The target was a galectin from Anopheles.

Target sequence: MAQLPVYNPPSPFLGQLPSGLGLYRKITIRGRMTHDMFNINLQVGPNVDPRDNSALHISIRPREGLIVRNTYQFQSWGVEERFGGCPVQKRSYFDVSITVKPDSYGIAVNGCHFCDFNHRMPYASVRFIHTGPGAQIDAIITE

Starting minibinder sequence: MKKTIEELREIAKERLEEKFEKGSESLGQQGTLDSQYIVEDEDGNPHFLTFAGFYDEDDDAFKLAESFNPINQ

Modelled complex:
């Protein structure tokens, strides 16, 4: 399994987080939207059919004007959080940063704080990142 | 006896296009329809072969994306 950081990975992409997630670790995904939806999933395992439990699902949807945040647990989607609009434009470059905070993921888009997403499952269980089709990814970086 | 990657691509395309044609409920909240297989590369190393089906609004068409991801590296 490819480990982060990665540069110009394929799309879709499945990668392993080195040492998993820890408090105040940061994941940054940089790319360009090529379609109307692009998904980032922080997962406990590498599977997508059926999908393994995902502590954070981010779905960037410029045409709908939304960035959706959710969890996937026990083969079931949780309650979506949809507020905040979408600062990513169709066919535009984007930078998404995810910072692990004690009670939430801090999510920033294009250098600006976007939202906090409260933990619904332990962040320490995350070992994998999956990014879906719909963007050409320049880099996925951990700090 | 193993299916080729090309055969798996055709199987995934038919399966996911059929699910898409049957209705939006098959897209779920993810917005994609996914399939995943384990295959070997030229050196015999295992990989995930993943297919993601999605609707392309610009082309007004169902599209399929694929990738290979090594399992044990």
């Amino acid at each position: 399994m490819a480990q982060l950081p990665v540069y110009n990975p394929p799309s879709p992409f499945l990668g392993q987080l080195p040492s998993g997630l820890g408090l105040y670790r940061k994941i940054t995904i940089r790319g360009r939207m090529t379609h109307d939806m692009f998904n980032i999933n922080l997962q406990v395992g590498p599977n997508v059919d059926p999908r393994d439990n995902s502590a954070l699902h981010i779905s960037i949807r410029p045409r709908e004007g939304l960035i959706v945040r959710n969890t996937y647990q026990f083969q079931s989607w949780g309650v979506e959080e949809r507020f905040g609009g979408c600062p990513v434009q169709k066919r535009s470059y984007f930078d998404v940063s995810i910072t692990v905070k004690p009670d939430s993921y801090g999510i920033a888009v294009n250098g600006c704080h976007f939202c906090d997403f409260n933990h619904r499952m332990p962040y320490a269980s995350v070992r994998f990142i999956h990014t879906g089709p719909g963007a050409q990814i320049d880099a996925i970086i951990t700090e | 006896m193993k299916k080729t990657i090309e055969e798996l691509r055709e199987i995934a395309k038919e399966r996911l296009e059929e699910k898409f044609e049957k209705g939006s409920e098959s897209l779920g909240q993810q917005g994609t329809l996914d399939s995943q297989y384990i295959v070997e590369d030229e050196d015999g190393n295992p990989h995930f072969l993943t297919f993601a089906g999605f609707y392309d609004e610009d082309d007004d068409a169902f599209k399929l994306a694929e990738s290979f991801n090594p399992i044990n590296q």

All the structures and binding effects here were computed, and it would take experiments to confirm them.

## Mutant 1: S26N

We begin in the binder's second helix, where S26 had no lasting contact with the target. When S26N was evaluated, the mutant was predicted to bind more strongly than the starting design, and it became the parent. The asparagine found no steady partner either, so the contacts offered no direct explanation, although the binder's nearby Q30 now rested against target N39.

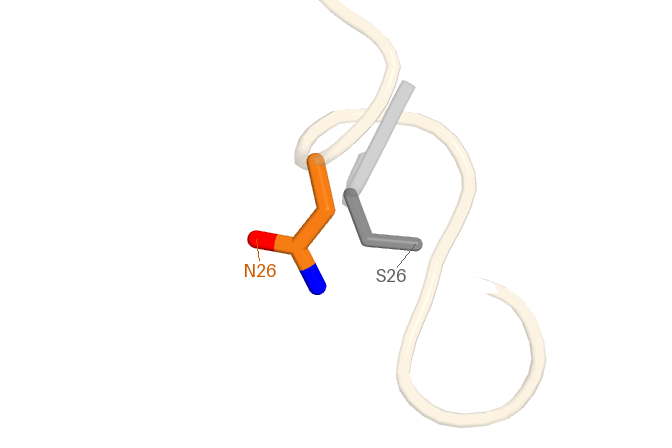
S26N is shown with the old side chain in gray and the new in orange, with no target residue near enough to appear in blue. Throughout, dashed lines are the polar contacts of just the one model drawn; a bond that most other predictions lack is treated as absent in the text.

## Mutant 2: S35T

In the first strand, the binder's S35 only grazed target D49. After S35T, the binder was expected to hold more loosely, so serine stayed. Threonine made a hydrogen bond to D49, but binder Q30 lost its packing against target N39. Perhaps the new bond did not repay the cost of fitting a larger side chain.

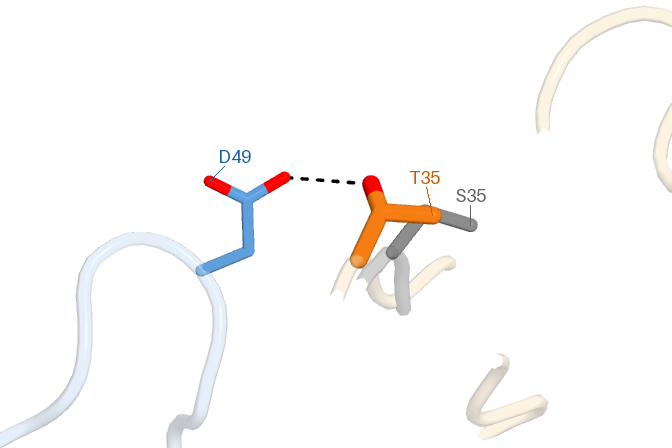
S35T is shown beside target D49.

## Mutant 3: T32M and S67M

Here two mutations came together. The binder's loop residue T32 had rested on target P133, while S67, in the third strand, lay against target P10 and P12 and hydrogen-bonded to the P12 backbone. T32M with S67M left an about equally good binder in the prediction, and neither was kept.

Binder M32 had no steady contact, whereas M67 spread over target P12, F13 and L14. The pose shifted, and binder Q29 lost contacts with target N70, W77 and E80. New hydrophobic packing may have roughly balanced those losses.

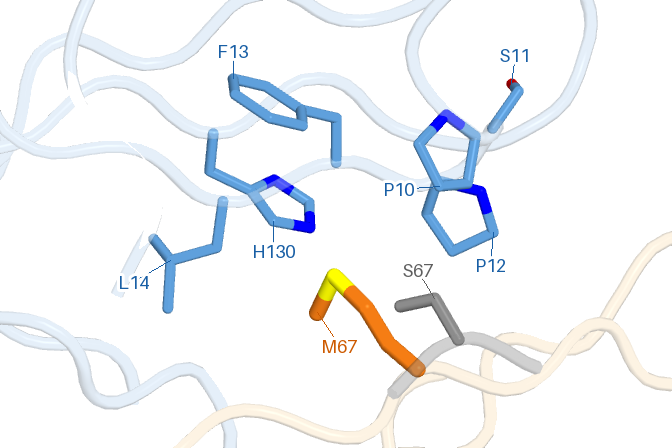
S67M is shown with target P10, S11, P12, F13, L14 and H130.

## Mutant 4: S35N

S35N again replaced the binder serine that brushed target D49. This mutant's predicted affinity appeared lower than the parent's, and it was set aside. Asparagine also hydrogen-bonded to D49, while binder Q29 lost its bonds to target R61 and N70. Notice that two larger residues had now gained a bond here and fared worse, suggesting that small size mattered more.

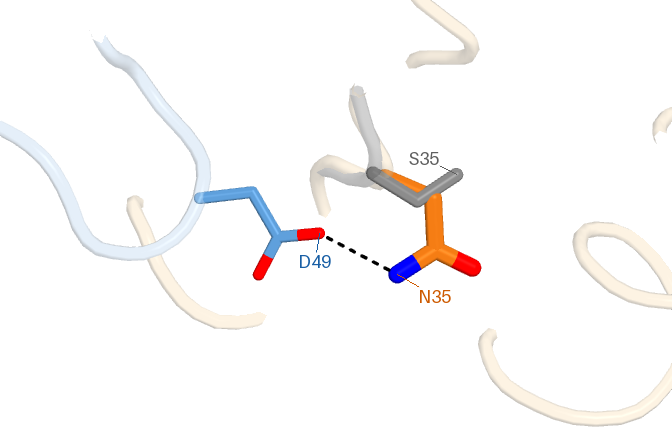
S35N is shown next to target D49.

## Mutant 5: R15N and Q36E

The binder's R15, in the first helix, made only glancing contact with target D49. Its Q36, in the first strand, hydrogen-bonded to the backbone of target P46 and V48 and lay against N47 and V48. Evaluated together, R15N and Q36E were predicted to bind far more weakly than the parent, and were dropped.

The mutant could not be placed reliably on the target. Glutamate cannot donate hydrogen bonds as glutamine does, and its charge might have repelled D49, but either mutation could have contributed.

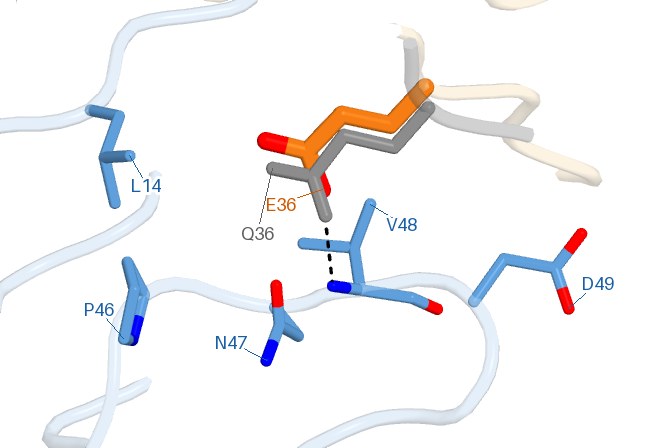
Q36E is shown with target L14 and the loop from P46 to D49.

## Mutant 6: Q30E

In the second helix, binder Q30 made a backbone hydrogen bond to target N39 and nestled against N39, R51 and W77. After Q30E, the modelled binding was looser, so glutamine stayed. Glutamate kept the backbone bond and the W77 contact and formed a salt bridge with R51, but lost the packing on N39. Pulling a charged group out of water may have cost more than the bridge returned.

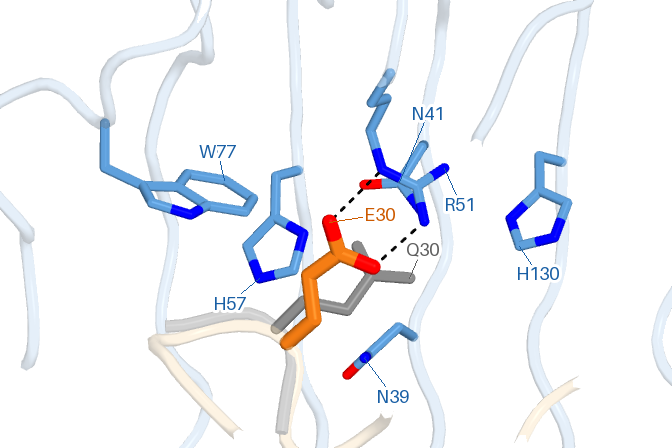
Q30E is shown among target N39, N41, R51, H57, W77 and H130.

## Mutant 7: Q36H and A65L

This pair replaced binder Q36, which held the target's P46 to V48 backbone, and binder A65, which sat against target P133 from the third strand. Q36H with A65L left a much weaker predicted binder, and the parent stood. No dependable pose emerged, so there were no new contacts to read. Lost hydrogen bonds and crowding by leucine were both possible causes.

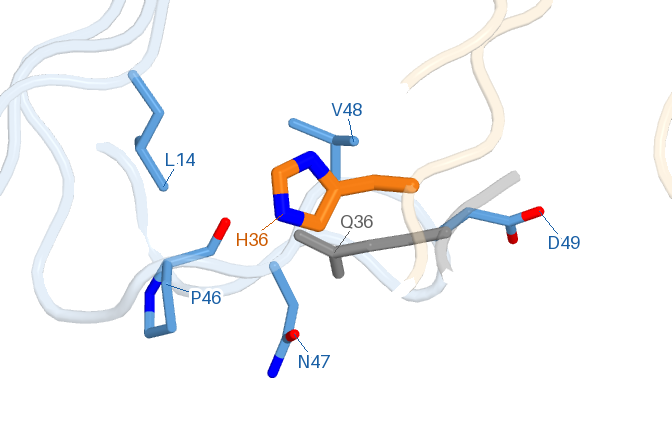
Q36H is shown with target L14, P46, N47, V48 and D49.

## Mutant 8: G28E and F68M

Neither G28, in the binder's second helix, nor F68, in its third strand, touched the target consistently. With G28E and F68M, the computed affinity appeared higher than the parent's, and both were carried forward.

Binder E28 hydrogen-bonded through its backbone to target R61, while M68 found no steady partner. Along the same helix, E25 and N26 engaged target W77, and Q29 gained a backbone bond to target H57. Replacing a flexible glycine may have steadied that helix, though neither mutation was tested alone.

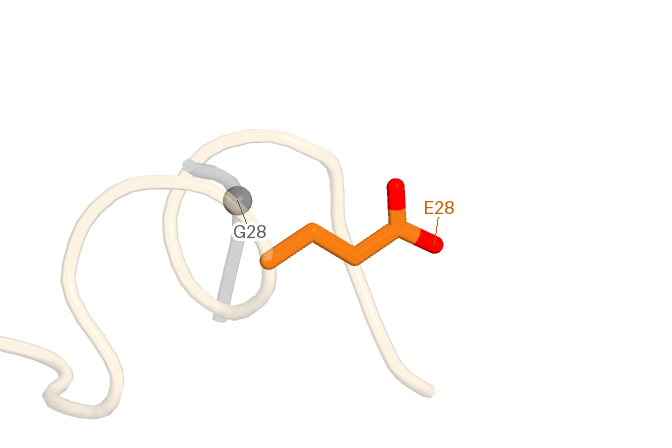
G28E is shown with no target residue close enough to draw.

## Mutant 9: F54V

The binder's F54, in the second strand, leaned on target H35 and P133. On evaluation, F54V was predicted to bind more weakly than the new parent and was discarded. Valine still reached both partners, but the binder's second helix lost its recently gained contacts with target W77 and H57. The aromatic ring may have filled this space better and helped seat the whole binder.

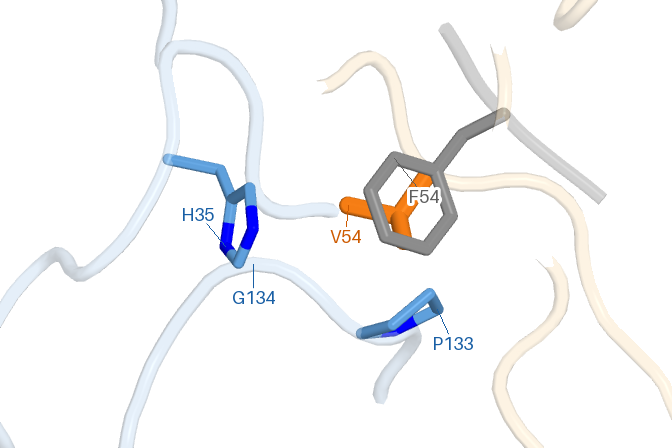
F54V is shown against target H35, P133 and G134.

## Mutant 10: D34N and F54W

In the first strand, binder D34 touched target V48 and formed a salt bridge with target R51, while binder F54 covered target H35 and P133. After D34N and F54W, the binder was expected to hold far more loosely, and neither was retained.

Tryptophan kept both of the phenylalanine's partners, but neutral asparagine kept only V48. The second helix also lost contacts with target R61, N70 and W77. The missing salt bridge was a plausible cause, although tryptophan's bulk could have added to it.

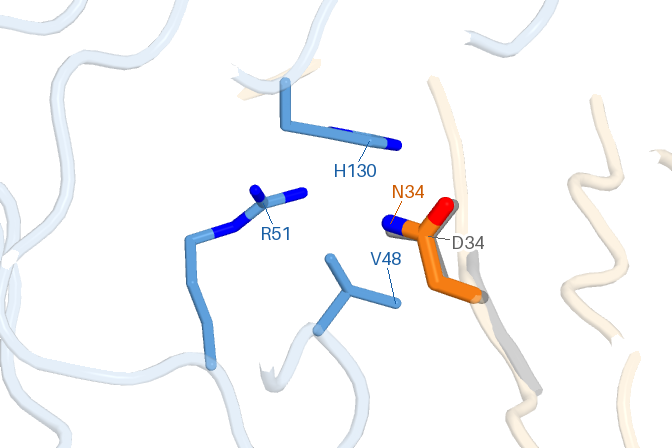
D34N is shown with target V48, R51 and H130.

## Mutant 11: Q36M

Q36M, made alone, removed the binder amide that bonded to the backbone of target P46 and V48. Predicted affinity came out far below the parent's, so glutamine remained. Methionine merely lay against P46, and the second helix lost bonds to target H57, R61 and N70. New contacts elsewhere, including a salt bridge from binder K19 to target D49, apparently could not make up for a side chain with no hydrogen bond donor.

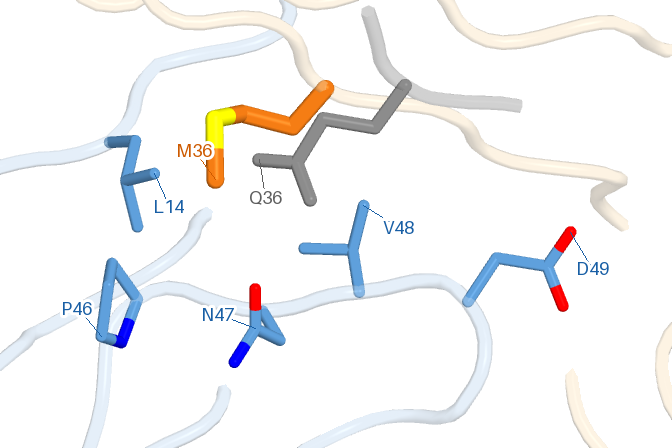
Q36M is shown beside target L14 and residues P46 to D49.

## Mutant 12: Q36Y and Q73I

The same loop-gripping glutamine now changed along with the binder's terminal Q73, which scarcely reached target M1. Q36Y with Q73I left a far weaker binder by prediction, and the parent was kept.

Tyrosine lay across target L14, P46 and N47 and hydrogen-bonded to N47, but both bonds to the target backbone were gone, and the second helix again lost bonds. Isoleucine only skimmed target M1 and Q3, making position 36 the likelier cause.

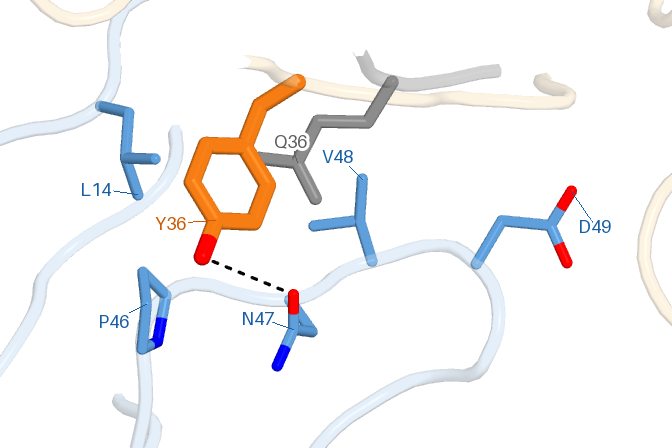
Q36Y is shown with target L14, P46, N47, V48 and D49.

## Mutant 13: D34Q

We return to binder D34, which touched target V48 and paired with target R51. Evaluated alone, D34Q was predicted to bind much more weakly than the parent and was not kept. Glutamine still touched V48 and gained a hydrogen bond to target H130, but the salt bridge disappeared. With nothing lost elsewhere, this pointed to the negative charge, in keeping with the earlier mutant containing D34N.

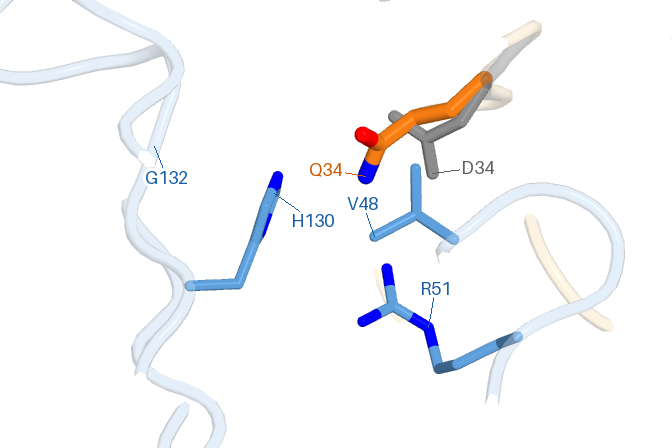
D34Q is shown among target V48, R51, H130 and G132.

## Mutant 14: Q29H

Binder Q29, in the second helix, made backbone hydrogen bonds to target H57 and R61. Its side chain bonded to target N70 and E80 and rested on W77 and E80. After Q29H, the binder was expected to hold more tightly, and this mutant became the parent.

Histidine preserved all of those contacts except the N70 bond, and binder E28 lost its bond to target R61. The contacts alone therefore did not explain the gain, though a flat, rigid ring may have fitted better against the tryptophan.

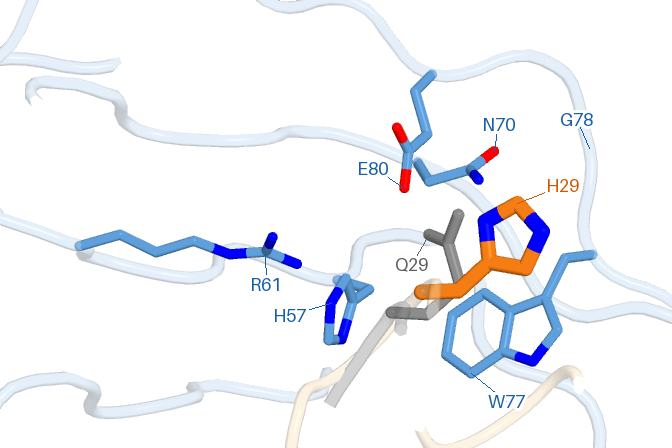
Q29H is shown with target H57, R61, N70, W77, G78 and E80.

## Mutant 15: H29R

The next mutation replaced that histidine, with its hold on target H57, R61, W77 and E80. H29R left the predicted binding about as good as before, so histidine stayed. Arginine kept the W77 packing and the backbone bond to R61, lost the bond to H57, and formed a salt bridge with E80. Its flat, charged tip may have served much as the ring did.

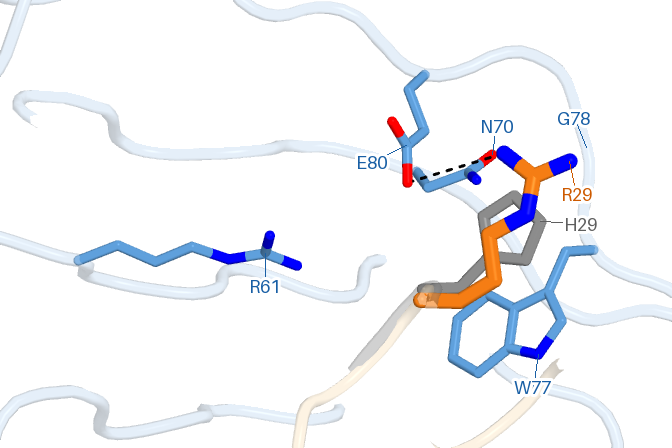
H29R is shown near target R61, N70, W77, G78 and E80.

## Mutant 16: Q36H

This time Q36H came alone, replacing the binder glutamine bonded to the backbone of target P46 and V48. The modelled affinity appeared far lower than the parent's, and the mutant was dropped.

Histidine was well connected, touching target N47, V48 and D49 and hydrogen-bonding to each. What it lacked was the bond to the P46 backbone, as had methionine and tyrosine. Glutamine's particular reach and geometry seemed to matter more than having many contacts.

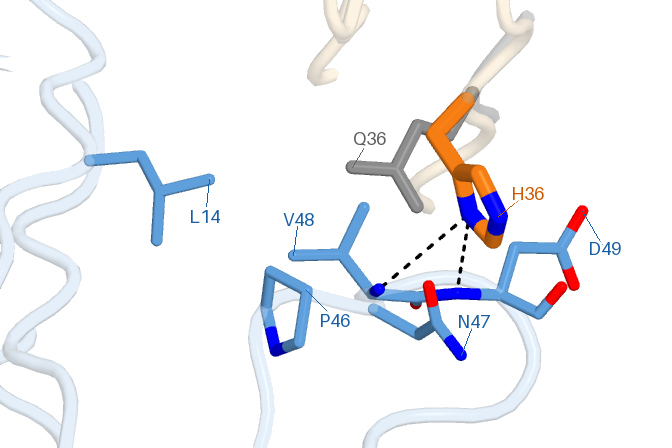
Q36H is shown alongside target L14 and the P46 to D49 loop.

## Mutant 17: E25Q and Q73D

Binder E25, in the second helix, only brushed target W77, and binder Q73 made faint contact with target M1, Q3 and Q16. When E25Q and Q73D were evaluated, the mutant was predicted to bind about as strongly as the parent, which stayed in place. Both new residues made the same marginal contacts, suggesting that charge mattered little at these edges.

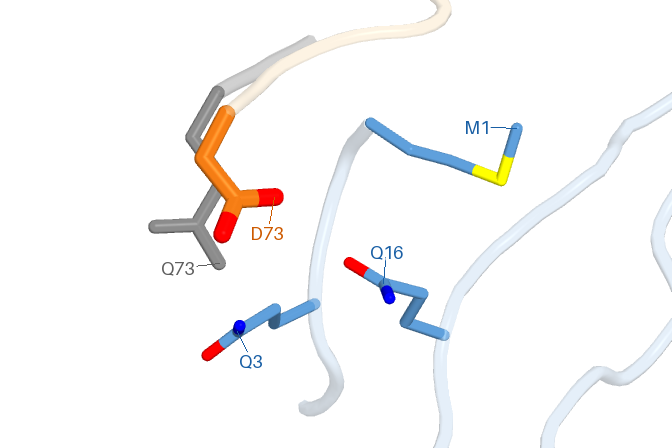
Q73D is shown with target M1, Q3 and Q16.

## Mutant 18: H29S

Binder H29 lay against target W77 and E80 and hydrogen-bonded to target H57, R61 and E80. After H29S, the predicted binding was looser, and histidine was retained. Serine hardly reached W77 or E80, and those hydrogen bonds vanished, as did the bonds from binder N26 to target W77 and binder Q30 to target R51. It was probably too short to brace the helix.

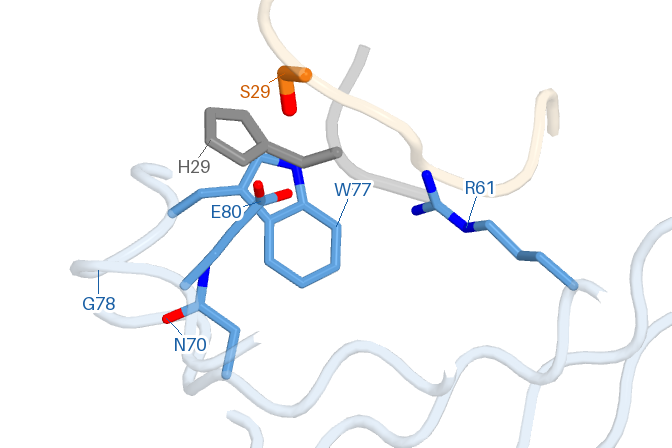
H29S is shown with target R61, N70, W77, G78 and E80.

## The resulting design

The best design overall was mutant 14, carrying S26N, G28E, Q29H and F68M. It was predicted to bind far better than the start, with a confidently modelled interface.

Final sequence: MKKTIEELREIAKERLEEKFEKGSENLEHQGTLDSQYIVEDEDGNPHFLTFAGFYDEDDDAFKLAESMNPINQ

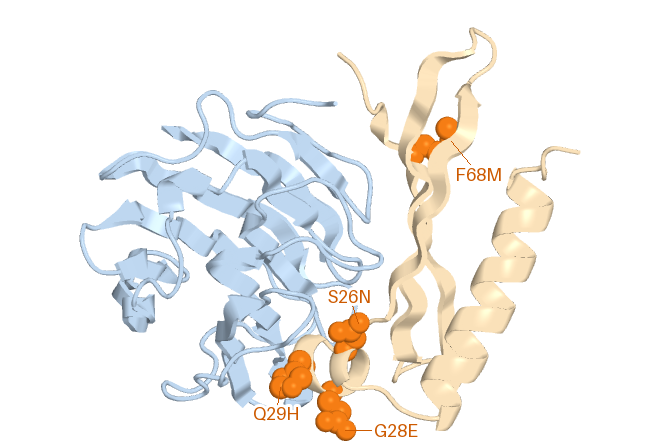
The whole final complex is shown with the target in pale blue, the binder in pale orange and the side chains that differ from the start as orange spheres.

## What this target wanted

So what should you take away? The predictions most clearly favored two residues in the binder's first strand: glutamine at 36, bonding to the backbone of target P46 and V48, and aspartate at 34, pairing with target R51. Every mutant that changed either fared far worse. Between them, a small serine was preferred to threonine or asparagine.

In the second helix, the predictions favored histidine or arginine at 29, large enough to lie on target W77 and polar enough to engage target E80, and neutral glutamine over glutamate at 30. They also favored asparagine at 26 and the pair G28E and F68M, all at positions that began without steady contact. In the second strand, they preferred phenylalanine to valine at 54, against target H35 and P133.

The changes to avoid, on these predictions, were replacing the glutamine at binder position 36, neutralizing 34, and putting small side chains at 29 or 54. A new hydrogen bond or salt bridge was not enough to recommend a mutation, since several mutants gained one and were still predicted to bind more weakly.